The target is bacterial gluconokinase: MKKPRVVIVMGVSGSGKSTIGELLAERNGGVFHDADDFHPPANIAKMASGHPLDDEDRAPWLARLREEVVDATPAGKFTVLACSALKKTYREILGTRTGDVALVYLHGTAETLTERLSNRIGHFMKPGMLESQLATLEEPAADEGLNVSIEGTVDEILSSIESALGLHFPSQPTNSPT

The starting minibinder is: QEKWMISLKEFKKLIEKHGSVQEVTKVIMERNGLKDINDFIKIYYYLRKLMKKLRKVNLKEKGALKNQ

Predicted starting complex, target first:
């Protein structure tokens, strides 16, 4: 299996997107980006007013991610992007229909998500937020992305992704002493 | 340097209690009597940097596999 240039790790809040995504990039000689770092100031201002973002707000954010993260990754390099990417149209804007952008969907039951929250940053969700995200979620079809259960250990989840996507690097000291 | 800046330790407590960078931003705004949208944006970006730093600390504690 050919190594993708970009891996998009998607899922609802609490699924472990950022943890899995950062470790995946680190283990495979890539760089990691969190989509939440790319909101334009206008989206942050709307968040400050207490209003949810709509698709018109998301369009420039998704376009920025496509341009600055996905398309900016040259051939022979490797990038992992954590993005909720709950709708198919968002994923298409991010470039999942190109042959070298892979989609990984981290899925879990509410029980599993609850059990994992105590040890993960950003897992303290308001009541009803998970339900709203699940209502929005358009689960990727089998031909759109790799469906990965979060039931196992972090290492098991990472190994499953690496095996399925052909991301097999020999162990080496990618961790600088600095 | 800004009076509203917080330590990583304090940020960890706030994010655990309030659940998101957006909500912690609101808490910091209120604590400092800030109402300007530009202060919200500035604080939000600062807290995103703290979130990245906190995530890296937690990854080290969970035993990142490439340390060997």
């Amino acid at each position: 299996m050919k190594k993708p240039r970009v891996v998009i790790v998607m899922g609802v809040s609490g699924s472990g997107k950022s943890t899995i995504g950062e470790l995946l990039a680190e283990r495979n000689g890539g760089v990691f980006h969190d989509a939440d770092d790319f909101h334009p100031p206008a989206n942050i201002a709307k968040m400050a007013s207490g209003h949810p973002l709509d698709d018109e707000d998301r369009a420039p954010w998704l376009a920025r991610l496509r341009e600055e993260v996905v398309d900016a990754t040259p051939a022979g390099k490797f990038t992992v992007l954590a993005c909720s990417a709950l709708k198919k149209t968002y994923r298409e804007i991010l470039g999942t229909r190109t042959g070298d952008v892979a989609l990984v969907y981290l899925h879990g039951t509410a029980e599993t998500l609850t059990e994992r929250l105590s040890n993960r940053i950003g897992h303290f969700m308001k009541p009803g937020m998970l339900e709203s995200q699940l209502a929005t979620l358009e689960e990727p079809a089998a031909d759109e992305g790799l469906n990965v259960s979060i039931e196992g250990t972090v290492d098991e989840i990472l190994s499953s992704i690496e095996s399925a996507l052909g991301l097999h690097f020999p162990s080496q000291p990618t961790n600088s002493p600095t | 340097q800004e009076k509203w800046m917080i330590s990583l330790k304090e940020f960890k407590k706030l994010i655990e209690k309030h659940g998101s960078v957006q909500e912690v931003t609101k808490v910091i705004m209120e604590r400092n009597g800030l109402k300007d949208i530009n202060d919200f944006i500035k604080i939000y970006y600062y807290l995103r940097k703290l979130m990245k730093k906190l995530r890296k600390v937690n990854l080290k504690e969970k035993g990142a596999l490439k340390n060997q």

All structures and effects of substitutions described here are computed predictions, not measurements.

The first mutant carries Leu59Tyr, replacing a leucine in the binder's third helix that rests against target Glu22 and Leu23. With this substitution, the complex is predicted to be far less stable. No reliable pose emerges, perhaps because the ring is too bulky for the site. The starting design remains the parent sequence, the best so far and the basis for the next comparison.

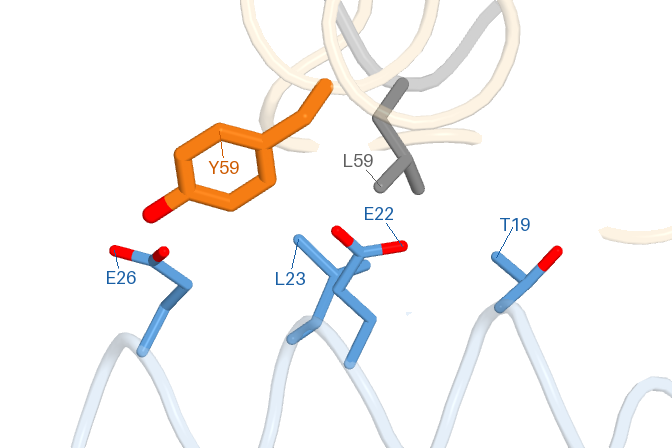
Leu59Tyr beside target Glu22 and Leu23, with the old side chain gray, the new one orange and target residues blue. The close-ups each come from a single predicted structure, whose polar contacts are dashed; the description keeps to bonds found in a majority of the models.

Phe40Met and Lys62Asn both alter helix 3, where Phe40 lies against target Ile44 and Ala48, and Lys62 has no lasting partner. The modelled binder holds the target less firmly, and the pair is dropped. Its placement is uncertain; flexible methionine may be a poor replacement for the flat ring, though neither substitution is tested alone.

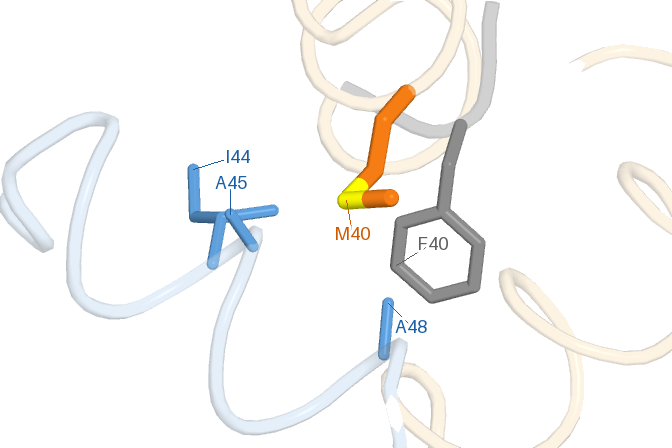
Phe40Met beside target Ile44, Ala45 and Ala48.

Gln22Leu replaces a helix 2 glutamine that touches target Met47 and hydrogen-bonds to its backbone. The substitution strengthens predicted binding and enters the parent sequence. Leucine keeps the contact without the hydrogen bond, the pose shifts, and binder Tyr44 leaves Met47. A nonpolar side chain probably suits the methionine better.

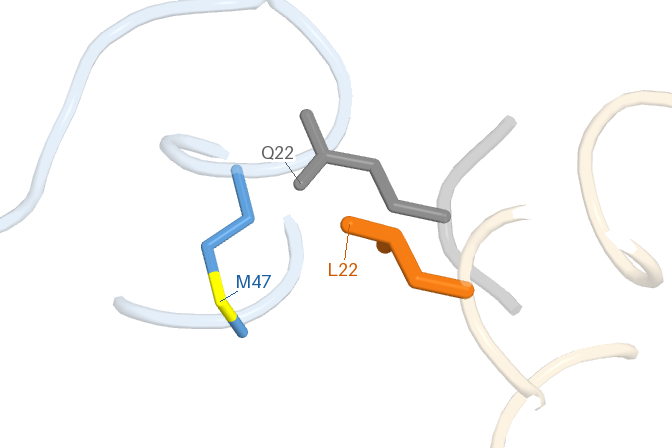
Gln22Leu beside target Met47.

Arg48Glu and Leu59Lys come together in helix 3. Arg48 forms salt bridges with target Asp34 and Asp37 and touches Asp36, while Leu59 now only grazes target Glu22 and Glu26. Should the binder acquire both, the complex is expected to be much less stable, so neither is kept. No pose is dependable, plausibly because the aspartates repel glutamate, although the lysine may contribute.

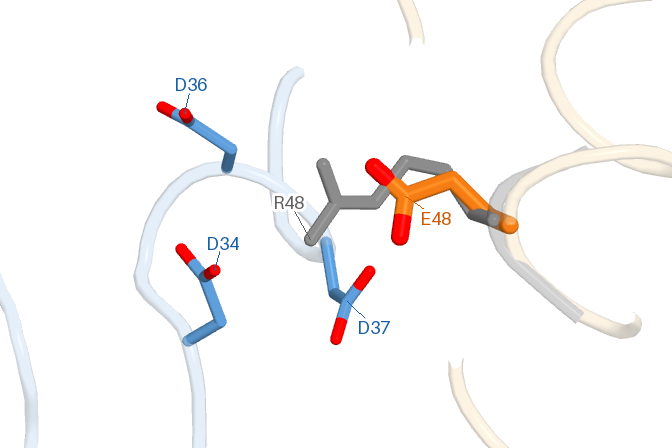
Arg48Glu, overlaid on the parent's pose, beside target Asp34, Asp36 and Asp37.

Phe40Trp enlarges the ring against target Ile44 and Ala48, while Arg48Lys changes the cation facing the aspartates. With both, the binder is predicted to grip far less firmly, and the parent sequence stands. The mutant cannot be placed reliably. Crowding by tryptophan, the shorter reach of lysine, or both could be responsible.

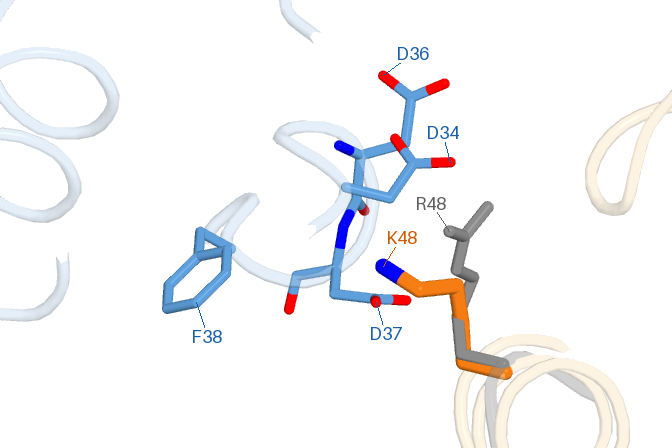
Arg48Lys, overlaid on the parent's pose, beside target Asp34, Asp36 and Asp37.

Leu22Glu alters the partner of target Met47, and Arg55Lys replaces a helix 3 arginine paired with target Glu22 and Asp34. Together they greatly weaken computed binding and are discarded. No clear pose results. A charge beside methionine and the loss of arginine's broad hydrogen-bonding group may both be costly.

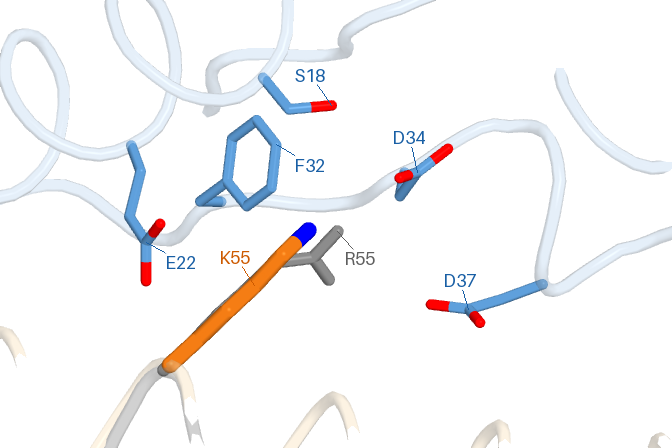
Arg55Lys, overlaid on the parent's pose, beside target Ser18, Glu22 and Asp34.

Lys52Arg and Lys62Met replace helix 3 lysines, the former touching target Asp37 and the latter skimming target Leu23. The resulting complex is predicted to be more stable, and both are carried forward. Arg52 adds a salt bridge to Asp37, Met62 has no persistent contact, and binder Arg55 loses its bridge to target Glu22. The new ion pair is a plausible cause, but its effect is not isolated.

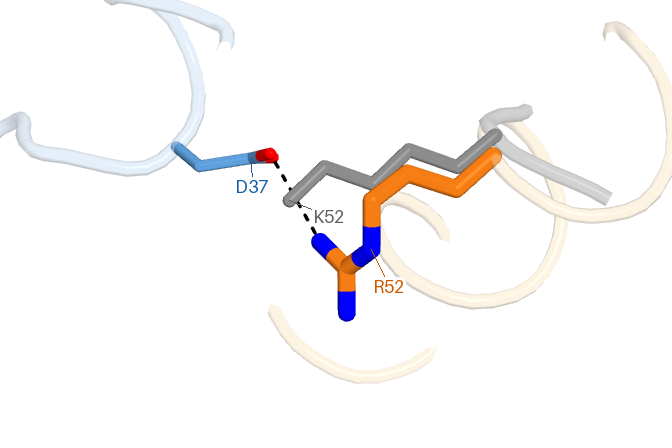
Lys52Arg beside target Asp37, with the earlier binder overlaid on the new pose.

Tyr44Val and Asn58Ile change helix 3 residues that meet target Ile44 and Ile121, respectively. In the prediction this mutant holds less firmly, and it is set aside. Val44 still reaches Ile44, but Ile58 finds no regular partner. Binder Arg48 gains packing against target Asp37, and Arg55 regains its bridge to target Glu22, apparently without offsetting the lost ring or loop contact.

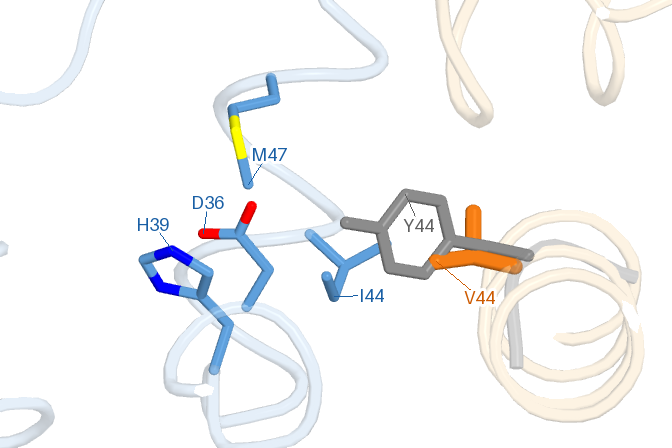
Tyr44Val beside target Asp36, His39, Ile44 and Met47.

Tyr45Ile replaces a helix 3 tyrosine that touches target Ile44 and hydrogen-bonds to the backbone of target His39. It comes with Ala64Leu, at a loop position brushing target Leu23. The pair strengthens modelled binding and joins the parent sequence. Ile45 retains only the Ile44 contact, while Leu64 settles against Leu23. In the shifted pose, binder Arg48 adds packing against target Asp37, and Arg55 bridges to target Glu22. Better nonpolar fit at either site may explain the gain.

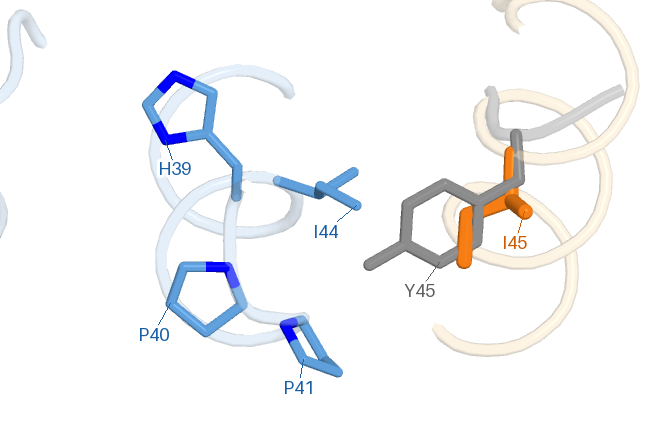
Tyr45Ile beside target His39, Pro41 and Ile44.

His18Gln changes a helix 1 residue with no consistent target contact. Given this substitution, the complex is expected to be about as stable as before, and the parent sequence is retained. Glutamine only grazes target Gly122 and Phe124, probably too lightly to matter.

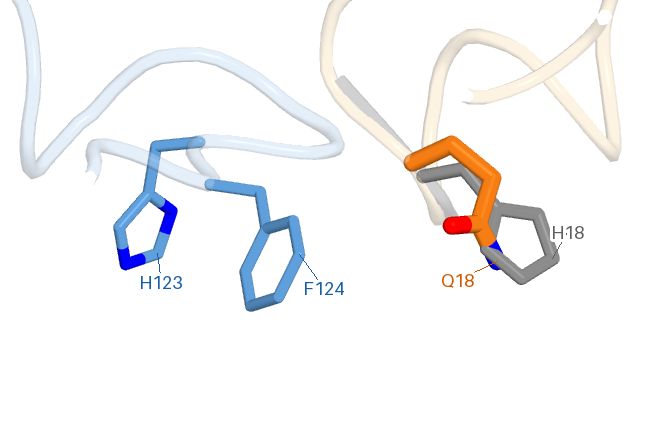
His18Gln beside target His123 and Phe124.

Glu16Tyr replaces a helix 1 glutamate lying against target Ile121. The modelled binder holds about as firmly, and the substitution is not adopted. Tyrosine skims target Gly122, His123 and Phe124, while a shift in pose brings binder Met62 against target Arg120. These contacts seem to be an even trade for the old one.

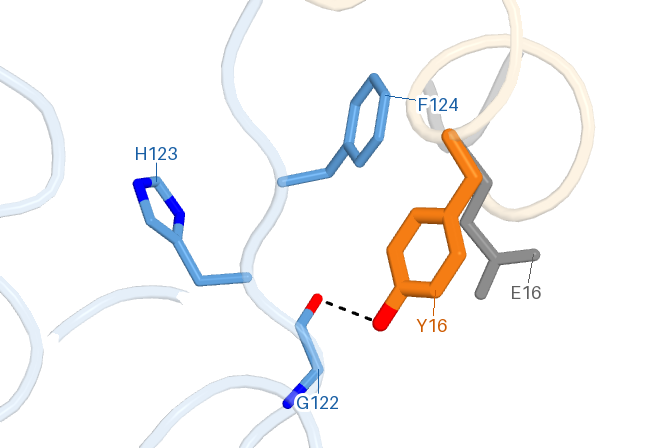
Glu16Tyr beside target Gly122, His123 and Phe124, with the earlier binder overlaid on the new pose.

Ile41Val shortens a helix 3 residue resting on target Pro41 and Ile44, while Arg55Lys replaces the arginine now touching target Ser18 and bridging to Glu22. The combination sharply weakens predicted binding and is dropped. Val41 keeps its partners, but Lys55 merely brushes target Thr19. The pose shifts, bringing binder Leu22 and Lys26 to target Ala48. Binder Ile45 moves from target Ile44 to Asp37, against which Arg48 and Arg52 no longer pack. The lost bridge and this rearrangement may both contribute.

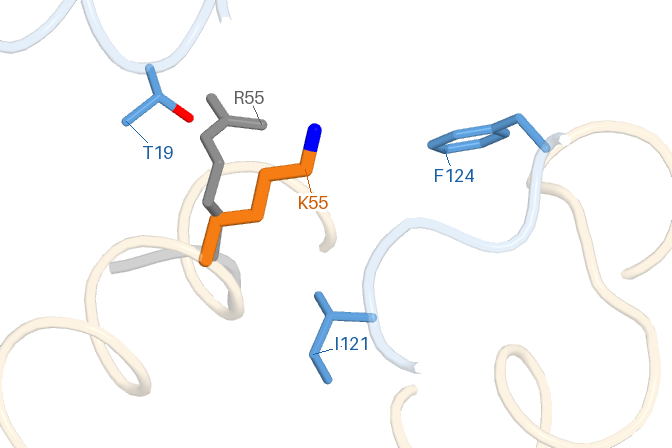
Arg55Lys beside target Thr19, Ile121 and Phe124, with the earlier binder overlaid on the new pose.

Arg48Lys alone changes the residue engaging target Asp34, Asp36 and Asp37. With lysine there, the computed complex is far less stable, so arginine stays. The pose moves, and lysine keeps the Asp36 contact and Asp37 bridge but misses Asp34. Positive charge appears insufficient: spanning these aspartates probably takes arginine's longer reach and forked guanidinium group.

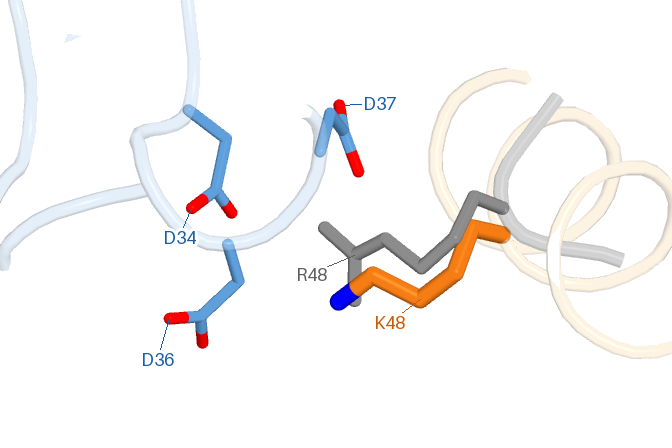
Arg48Lys beside target Asp34, Asp36 and Asp37.

Arg55Lys alone replaces the partner of target Ser18 and Glu22. The binder is predicted to hold less firmly, and the parent sequence is unchanged. Lysine loses both contacts and sits near target Arg120, where like charges may repel. The penalty is smaller than when Ile41Val accompanies it, suggesting that valine adds to the loss in that pair.

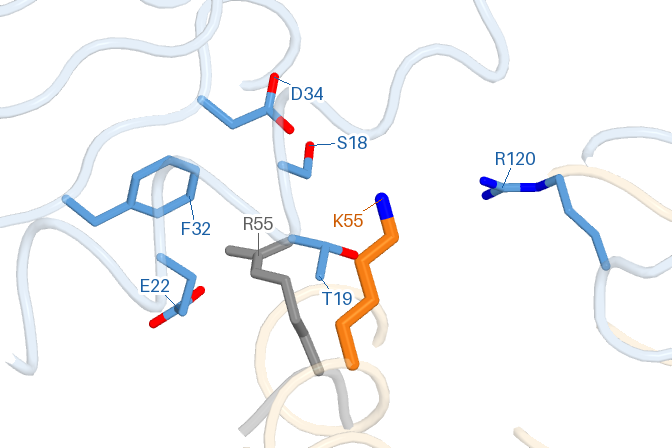
Arg55Lys beside target Ser18, Glu22 and Arg120.

Lys17Arg alters a helix 1 residue in glancing contact with target Ile121 and His123, while Arg48Glu reverses the charge facing the aspartates. These substitutions severely weaken expected binding, and neither is retained. As with the earlier glutamate at position 48, no trustworthy pose appears. Repulsion is the likely reason, although Lys17Arg is not examined separately.

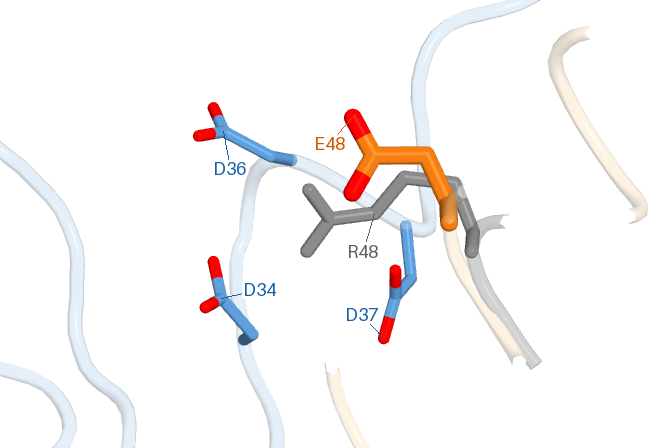
Arg48Glu beside target Asp34, Asp36 and Asp37.

His18Lys changes the unengaged helix 1 histidine, and Ile37Ala trims a helix 3 residue lying against target Ala45. Assuming both are made, the complex is predicted to be less stable, so the parent sequence stands. Neither new residue maintains a target contact. Alanine is probably too short to reach Ala45, though an effect of the lysine cannot be excluded.

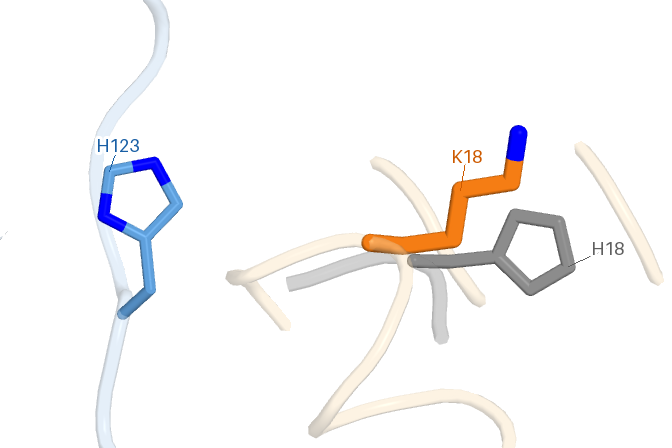
His18Lys beside target His123.

The best design of the series carries Gln22Leu, Tyr45Ile, Lys52Arg, Lys62Met and Ala64Leu. Its interface is confidently modelled, and its predicted binding is far better than that of the starting design. Its sequence is: QEKWMISLKEFKKLIEKHGSVLEVTKVIMERNGLKDINDFIKIYIYLRKLMRKLRKVNLKEMGLLKNQ

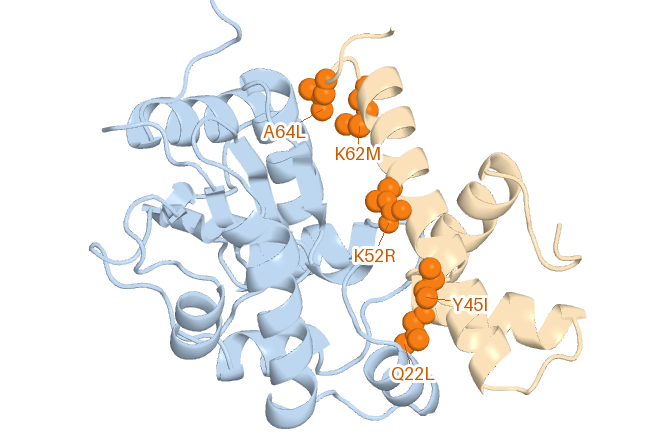
The final complex, with the target pale blue, the binder pale orange and side chains that differ from the start as orange spheres.

Against this target, the predictions favor a helix that combines arginines with nonpolar side chains. Binder Arg48 spans target Asp34 and Asp37, and binder Arg55 meets target Ser18 and Glu22; lysine is a poorer choice at both positions, especially 48. Binder Arg52 also bridges to Asp37, although its benefit is seen only in a double mutant.

Around the target helix bearing Pro41, Ile44, Ala45, Met47 and Ala48, the favored binder residues are hydrophobic or aromatic: Leu22, Ile37, Phe40, Ile41, Tyr44 and Ile45. Of these, only Leu22 is supported by a single substitution. Binder Leu59, Leu64 and Leu65 cover target Leu23, while single substitutions at binder positions 16 and 18 make little difference.

The predictions disfavor tyrosine at binder position 59 and, on the less direct evidence of double mutants, acidic residues at 22 or 48, replacement of Phe40, and smaller side chains at 37, 41 or 44.